# Side-chain edits in an antibody Fv against a bacterial helix-turn-helix regulator

A protein surface that mixes small residues, exposed aromatic rings and charged loops poses an awkward chemical problem. A binder must cover the nonpolar patches closely without stripping water from polar groups that it cannot pair. The target here, a bacterial helix-turn-helix transcriptional regulator, presented such a surface to an antibody Fv. All structures and binding effects described below were computed, and none was measured.

Target sequence: MNPNENIVLTEAVFYTLLALHTPLHGYGIMQETKSMTGGRLVLSAGTLYGAISSMLDKGWIKALPGEEDSRRKEYVITDTGKQVARAELNRLHELVANGEKIINKTDIL

Starting Fv: VH: EVKLEESGGGLVQAGGSMKLSCVASGFTFDFYFTNWVRQSPEKGLEWVAEIVGSEDDGATHYAESVKGRFSISRDDSRSTVYLQMNNLRAEDTGIYYCTRLEFDEGKFYYYWGQGTSVTVSS VL: DIVLTQSPASLAVSPGQRATISCRPSESVTDFDFSFLNWFQQKPGQPPKLLIYAAKKLASGVPARFTGSGSGTDFSLNIHPMEEDDIAMYFCQQGKTINQTFGGGTKLEIK

Modelled complex:
Amino acid sequence: MNPNENIVLTEAVFYTLLALHTPLHGYGIMQETKSMTGGRLVLSAGTLYGAISSMLDKGWIKALPGEEDSRRKEYVITDTGKQVARAELNRLHELVANGEKIINKTDIL
Amino acid sequence: EVKLEESGGGLVQAGGSMKLSCVASGFTFDFYFTNWVRQSPEKGLEWVAEIVGSEDDGATHYAESVKGRFSISRDDSRSTVYLQMNNLRAEDTGIYYCTRLEFDEGKFYYYWGQGTSVTVSS
Amino acid sequence: DIVLTQSPASLAVSPGQRATISCRPSESVTDFDFSFLNWFQQKPGQPPKLLIYAAKKLASGVPARFTGSGSGTDFSLNIHPMEEDDIAMYFCQQGKTINQTFGGGTKLEIK
Repeated sequence: MNPNENIVLTEAVFYTLLALHTPLHGYGIMQETKSMTGGRLVLSAGTLYGAISSMLDKGWIKALPGEEDSRRKEYVITDTGKQVARAELNRLHELVANGEKIINKTDIL
Repeated sequence: EVKLEESGGGLVQAGGSMKLSCVASGFTFDFYFTNWVRQSPEKGLEWVAEIVGSEDDGATHYAESVKGRFSISRDDSRSTVYLQMNNLRAEDTGIYYCTRLEFDEGKFYYYWGQGTSVTVSS
Repeated sequence: DIVLTQSPASLAVSPGQRATISCRPSESVTDFDFSFLNWFQQKPGQPPKLLIYAAKKLASGVPARFTGSGSGTDFSLNIHPMEEDDIAMYFCQQGKTINQTFGGGTKLEIK
């Protein structure tokens, strides 16, 4: 059993993982997650770096070689991270489908 | 070596103004999180303001207790962050620290300056 | 704002014994699997110094006798064995929200 298939992501983690389908540094992640959510999700410094640290430890993202400057260090999603993002997307799709079925249930006339 | 040094504190009358400076050295980055945190015997440690270091968007945030009275800004050419404090009150008295959070090589670094003392007299 | 309640306010511990300090946030400071709960040490006349970040991780240069634990709304700092150099004020801090907050502090003394 793939342990990543049973993990429920928070919004901060999921949107960060989505943003990192393109290589970004920390400020780029903050801006992309804000942009994707129409300004609703504004990551704190703690949330940003906590998420990066956790996902690096899990192998969901990797640091790219290049600049020695830590502020310009870019991150990008790994194949493992893509599998995690796909699993979460599938879970959310199931929730939406079941929610629509119940919330939009058809009345019998 | 990363170093933060605050200045500009002192004695000020209630209703007055004061501008604090935080000079950073040993940094090569334009992007960073710089904060002001103050400390008093009565209230302990209180976060005051944050500026996210970016070239064109120094997004700023303020504690509710100082919003509308304090303004944080940066001057990258001087490697300096400022805190402009207006309409000062007795409860603004304390030691003001400049802080910076960094993440490098999978580790967190939380830098503090030595602090600058602000006393607001009635 | 997330209120951090520290206990005890003051603690006296004999050298070699264990000191335990509690921090209880008013709401969860854990997101997914990481906790935005830090511990700082402050000696007289000095700024705070980071001891523990992410609830459990040692900051650079901090001795292994400092241990952090907990998640959500219940966190602890443990010092074992207690040494004279550990006499200080200790603060927890949450960084989950942009409006970060600090605990009221615990004064740790030698008994």

Antibody residues carry the prefix H: or L: for the heavy or light chain and are numbered sequentially along each chain. Residues without a prefix belong to the target.

In the starting model, the heavy chain lay against the helical residues Tyr27, Met30 and Tyr49. CDR-L1 covered a nonpolar patch around Val13 and Trp60, while CDR-L3 met the loop bearing Val42 and Ser44. Each mutant was made from, and compared with, the best design so far, termed the incumbent.

## H:S54I/H:R100M

H:Ser54 in CDR-H2 rested against Tyr27, whereas H:Arg100 in CDR-H3 had no stable target contact. As a variant of the starting design, this mutant was predicted to be an about equally effective binder and was not retained. Neither new side chain engaged the target, although H:Val52 gained contact with Met30. Added hydrophobicity apparently offered little without a surface to cover.

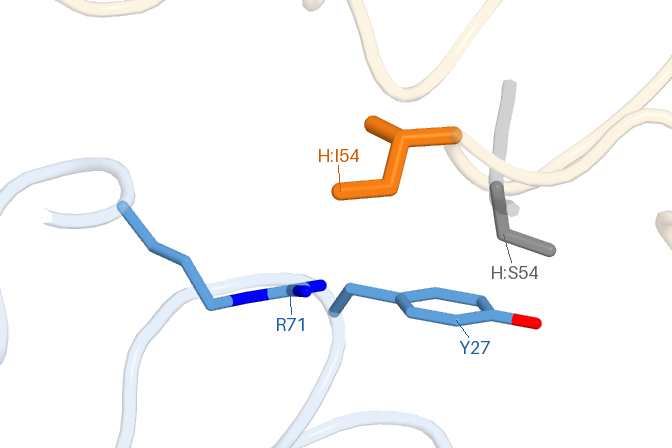
H:S54I near Tyr27 and Arg71, with the old side chain in gray, the new one in orange and target residues in blue. Dashes in these pictures mark polar contacts in a single prediction; some don't hold up in repeat predictions, and the text doesn't count them.

## H:L101R/H:D104E

Within CDR-H3, H:Leu101 packed against Ala45 and Tyr49, and H:Asp104 grazed Lys73. For this mutant, binding was expected to be weaker than the incumbent's. H:Arg101 only skimmed Ala45, Gly46 and Tyr49, H:Glu104 made no lasting contact, and L:Asp31 lost its hydrogen bond to Thr10. A charged group probably suited the leucine's uncharged surroundings poorly, though the edits were not separated.

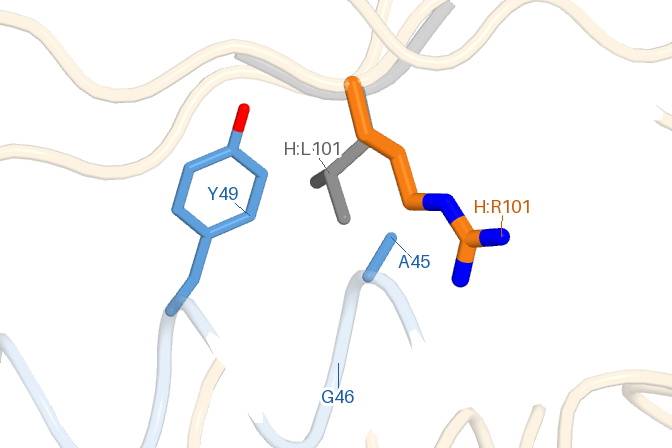
H:L101R beside Ala45, Gly46 and Tyr49.

## H:T28V

H:Thr28 in CDR-H1 made no persistent target contact. In terms of predicted binding, valine left the Fv on par with the incumbent, and the edit was set aside. H:Val28 formed a backbone hydrogen bond to Arg71, which seemingly added little, perhaps because water competes well for such bonds at the rim.

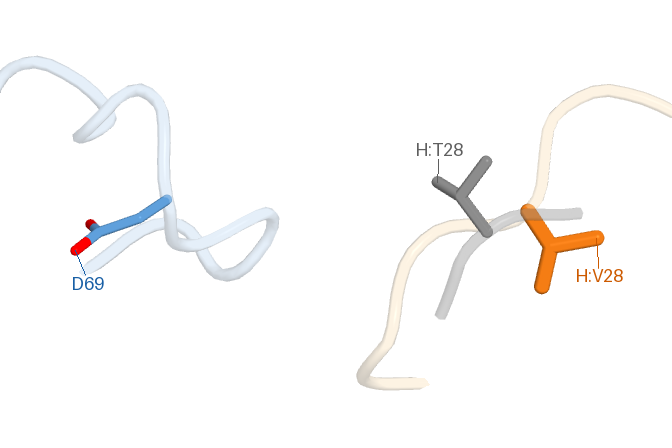
H:T28V shown with Asp69.

## L:K96L

L:Lys96 in CDR-L3 made backbone hydrogen bonds to Ser44 and Thr47. The leucine variant was predicted to be a stronger binder and became the incumbent. L:Leu96 kept those bonds and also packed against Thr47, while L:Gly95 gained a main-chain hydrogen bond with Gly46. Some contacts elsewhere lapsed, including that of H:Leu101 with Ala45. The lysine's charge was apparently dispensable, and leucine may have helped by covering the threonine without disturbing the backbone.

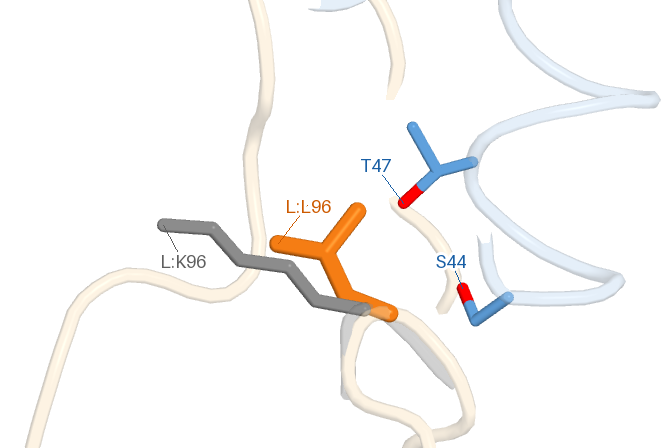
L:K96L beside Ser44 and Thr47.

## H:D57F/H:F103V

H:Asp57 in CDR-H2 brushed Tyr27 and Gln31, while H:Phe103 in CDR-H3 lay across the helix bearing Tyr49, Ile52 and Ser53. Binding of this mutant was expected to be much weaker than the incumbent's. H:Val103 reached only Tyr49, and the recent gains at L:Gly95 and L:Leu96 disappeared. A backbone hydrogen bond from H:Phe57 to Tyr27 did not compensate. Valine was probably too short to span the helix, although the new phenylalanine may have shared the blame.

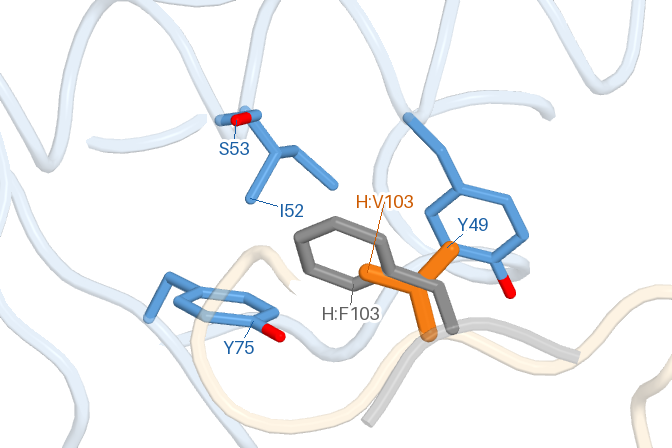
H:F103V with Tyr49, Ile52, Ser53 and Tyr75.

## H:F31G/H:F103L/L:F32S

H:Phe31 in CDR-H1 covered Gly26, Tyr27 and Met30, and H:Phe103 covered Tyr49, Ile52 and Ser53. L:Phe32 in CDR-L1 sat among Ile7, Leu9, Val13, Lys58 and Trp60. Together, the edits made the modelled binder inferior to the incumbent. H:Gly31 lost hold of the target, H:Leu103 retained Tyr49 and Ile52, and L:Ser32 exchanged its packing for a hydrogen bond to the Thr10 backbone. Reduced nonpolar burial was the likely cause, but no single ring could be held responsible.

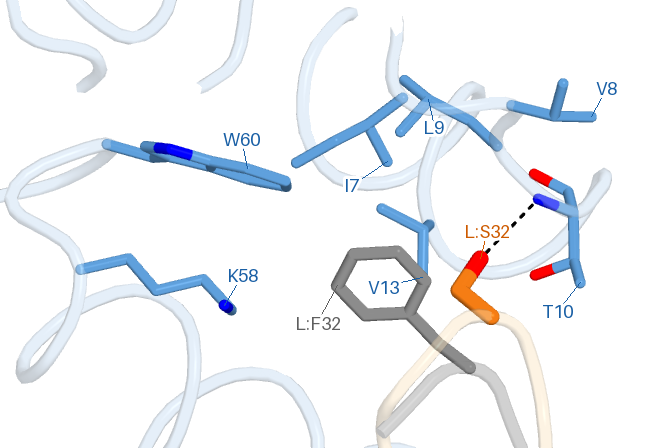
L:F32S amid Ile7, Val8, Leu9, Thr10, Val13, Lys58 and Trp60.

## H:F29S/H:S54G/L:I98L

In the incumbent, H:Phe29 of CDR-H1 had no stable target contact, H:Ser54 only grazed Tyr27, and L:Ile98 of CDR-L3 packed against Val42 and Ser44. This variant was predicted to be a stronger binder, and all three edits were carried forward. H:Ser29 stayed free of the target, H:Gly54 made a backbone hydrogen bond to Tyr27, and L:Leu98 kept the isoleucine's partners. H:Phe31 and H:Phe103 both gained Leu48, while H:Phe33 lost Leu48 and Tyr49. Glycine may have let CDR-H2 settle against Tyr27, but the improvement belonged to the set as a whole.

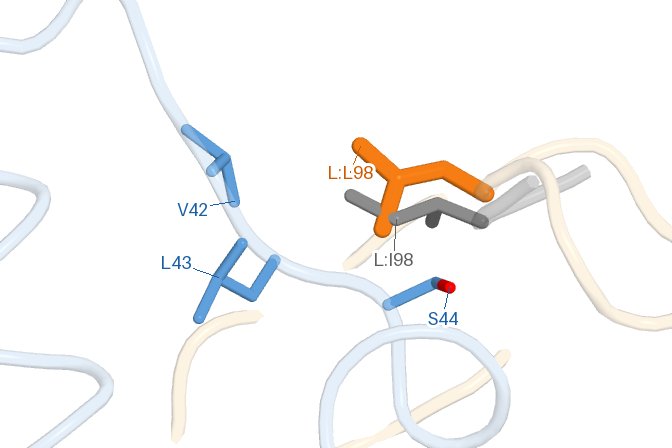
L:I98L against Val42, Leu43 and Ser44.

## L:F32S/L:F36N/L:G95T

L:Phe32 filled the patch around Val13 and Trp60, L:Phe36 of CDR-L1 packed against Gly46 and Tyr49, and L:Gly95 made a backbone hydrogen bond to Ser44. The expected binding of this mutant was far weaker than the incumbent's. L:Ser32 merely skirted Thr10 and Val13, L:Asn36 retained only Gly46, and L:Thr95 preserved the backbone bond. Nearby, L:Phe34 lost Thr47 and Ala51 but gained Tyr49. Both mutants containing L:F32S had fared poorly, which implicated the uncovered nonpolar patch without isolating it.

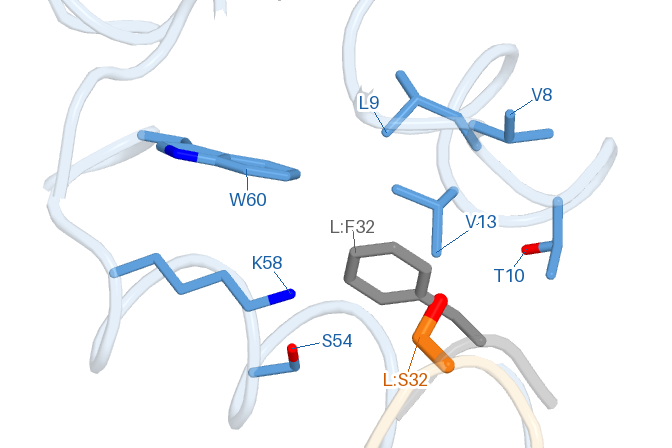
L:F32S with Val8, Leu9, Thr10, Val13, Ser54, Lys58 and Trp60.

## L:L98S

L:Leu98 rested against Val42 and Ser44. In terms of predicted binding, serine made the Fv inferior to the incumbent. L:Ser98 lost Val42 and kept only a glancing contact with Ser44. Since isoleucine and leucine had both covered this loop, the single edit suggested a need for an aliphatic side chain long enough to reach the valine.

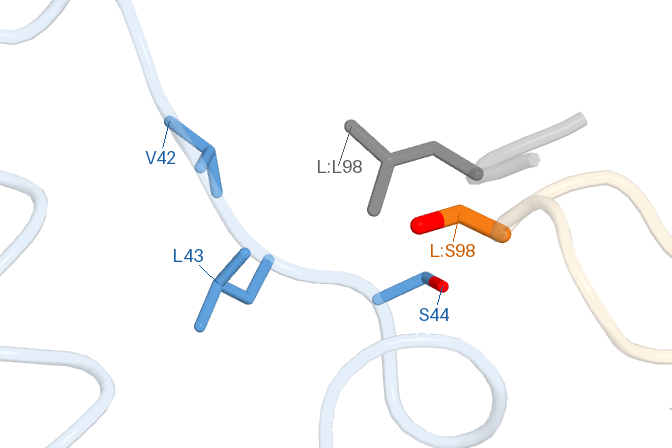
L:L98S beside Val42, Leu43 and Ser44.

## H:E55G

H:Glu55 in CDR-H2 formed a salt bridge with Arg71. The glycine variant was computed to bind about as effectively, so the incumbent stood. H:Gly55 lay loosely against Tyr27, while H:Asp30 gained a salt bridge with Arg72. One ion pair may have replaced another, or neither may have been worth much on this loop.

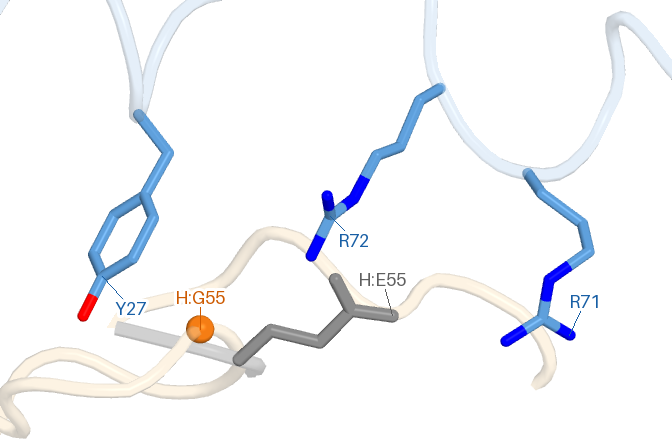
H:E55G near Tyr27, Arg71 and Arg72.

## H:G53I/H:E55R/L:K57P

H:Gly53 in CDR-H2 made a backbone hydrogen bond to Tyr27, and H:Glu55 paired with Arg71. L:Lys57 in CDR-L2 hydrogen-bonded to Tyr49 and Ser53. For this mutant, binding was expected to be on par with the incumbent's, and it was not adopted. H:Ile53 and L:Pro57 made no stable contacts, and H:Arg55 brought a like charge near Arg72. New packing of H:Val52 on Met30 and H:Phe103 on Ile52 may have offset these losses, or the polar contacts may simply have contributed little.

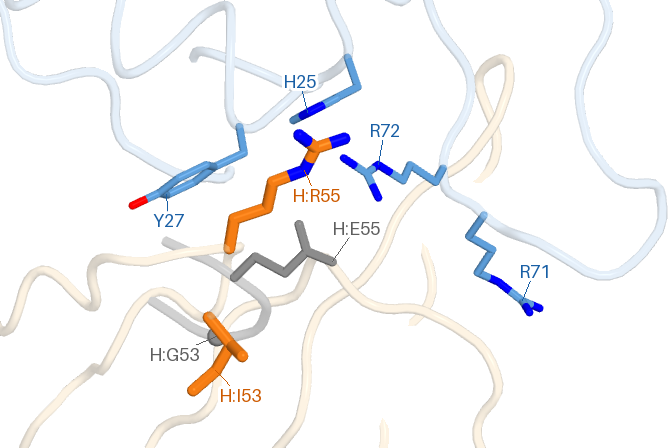
H:E55R and H:G53I with His25, Tyr27, Arg71 and Arg72.

## L:F36W

L:Phe36 lay against Gly46 and Tyr49. Tryptophan left the modelled binder level with the incumbent and was not kept. The larger ring retained both partners and extended to Gly50, while H:Phe103 lost Leu48. The glycines presumably left room for the indole, but covering more of this helix brought no evident net benefit.

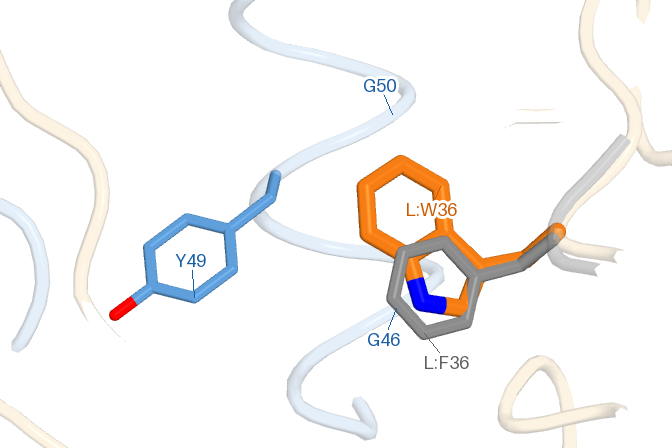
L:F36W over Gly46, Tyr49 and Gly50.

## H:G106R/L:F36V

H:Gly106 in CDR-H3 made a backbone hydrogen bond to Tyr49, which L:Phe36 also touched, along with Gly46. This variant was predicted to be a stronger binder and replaced the incumbent. H:Arg106 only brushed Tyr49, L:Val36 retained Gly46 alone, and H:Phe103 gained Ile52. These contacts did not readily explain the improvement, and neither edit was tested alone. A ring at L:36 was evidently not required in this combination.

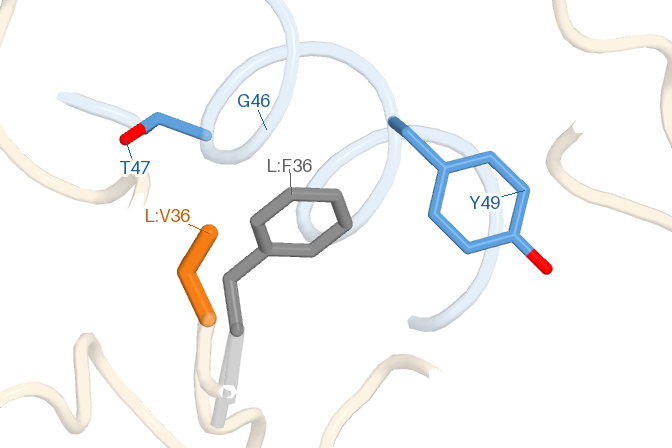
L:F36V beside Gly46, Thr47 and Tyr49.

## H:V52I

H:Val52 in CDR-H2 packed against Tyr27. With isoleucine, binding was expected to match the incumbent's, and valine was retained. H:Ile52 met the same ring and found no new partner, suggesting that either branched side chain sufficed.

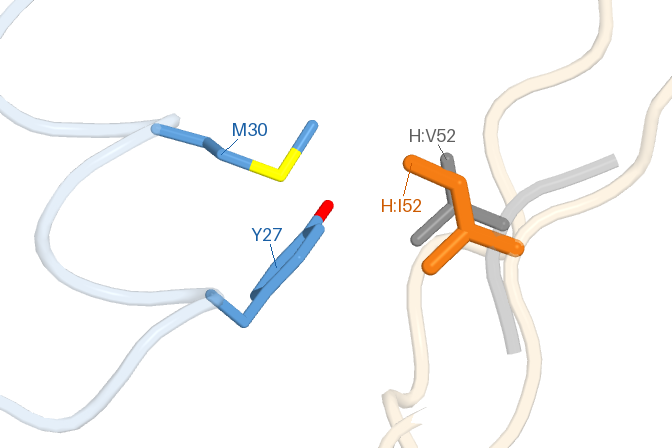
H:V52I near Tyr27 and Met30.

## H:F31W

H:Phe31 covered Gly26, Tyr27, Met30 and Leu48. In terms of predicted binding, tryptophan kept the Fv on par with the incumbent, which remained in place. H:Trp31 gave up Met30 but held the other partners. The site seemed to accept either aromatic ring without rewarding the larger one.

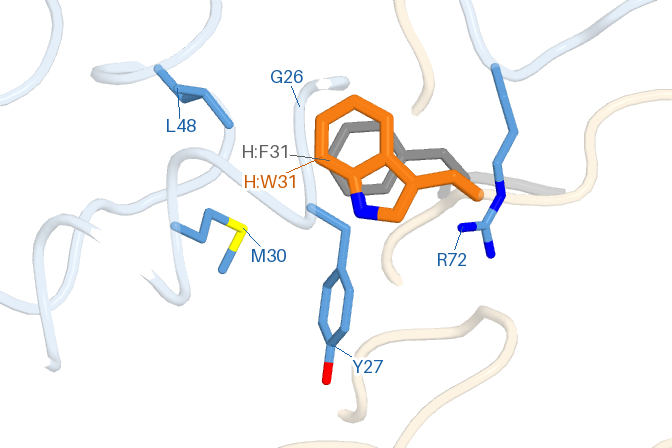
H:F31W among Gly26, Tyr27, Met30, Leu48 and Arg72.

## H:D57M/H:F108L

H:Asp57 made slight contact with Tyr27, and H:Phe108 in CDR-H3 packed against Tyr49. This variant was predicted to be an about equally effective binder and was not taken forward. H:Met57 remained marginal, while H:Leu108 preserved the packing on Tyr49. Nonpolar contact at H:108 therefore appeared not to require aromatic stacking.

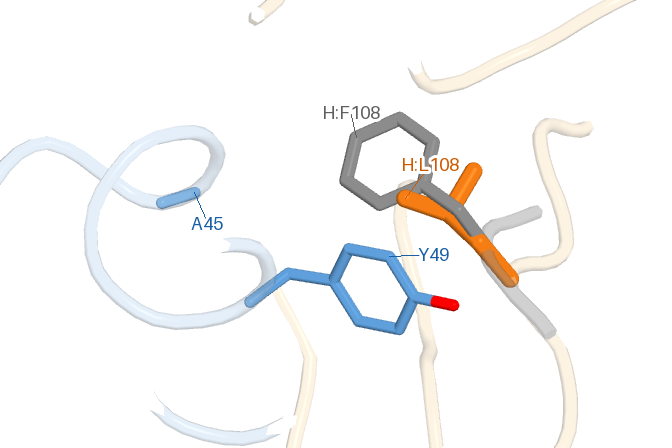
H:F108L beside Ala45 and Tyr49.

## The resulting design

The best design combined H:F29S/H:S54G/H:G106R with L:F36V/L:K96L/L:I98L. It was predicted to bind far better than the starting Fv, and its interface was modelled with confidence.

Final Fv: VH: EVKLEESGGGLVQAGGSMKLSCVASGFTSDFYFTNWVRQSPEKGLEWVAEIVGGEDDGATHYAESVKGRFSISRDDSRSTVYLQMNNLRAEDTGIYYCTRLEFDERKFYYYWGQGTSVTVSS VL: DIVLTQSPASLAVSPGQRATISCRPSESVTDFDFSVLNWFQQKPGQPPKLLIYAAKKLASGVPARFTGSGSGTDFSLNIHPMEEDDIAMYFCQQGLTLNQTFGGGTKLEIK

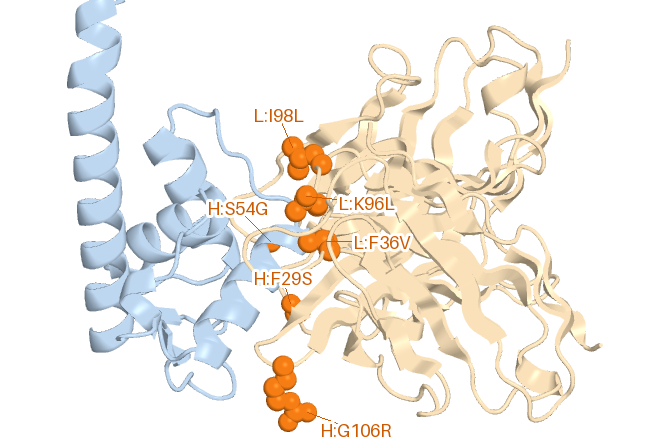
The whole final complex, with the target in pale blue, the binder in pale orange and the side chains that differ from the start as orange spheres.

## What the target asked of a binder

The predictions favored large nonpolar side chains over the target's hydrophobic patches. L:Phe32 covered Ile7, Leu9, Val13 and Trp60, H:Phe103 spanned Leu48, Tyr49 and Ile52, and H:31 accepted phenylalanine or tryptophan against Gly26 and Tyr27. Every mutant that shrank one of these rings was predicted to bind more weakly, although each carried other edits.

The clearest single-edit evidence came from CDR-L3. Leucine was favored over lysine at L:96, where backbone hydrogen bonds to Ser44 and Thr47 persisted, and over serine at L:98, beside Val42. H:Phe33, L:Phe34 and the polar contacts of L:Asp31 and L:Asp33 also lined the interface, but were never varied.

Other positions were more permissive. Valine or isoleucine served at H:52, leucine could replace phenylalanine at H:108, L:36 accommodated nonpolar side chains from valine to tryptophan, and the salt bridge at H:55 appeared dispensable. The predictions argued against small polar replacements at L:32 and L:98, against shortening H:31 or H:103 and, more tentatively, against arginine at H:101. They favored keeping the nonpolar patches covered over adding bulk or hydrogen bonds at the rim.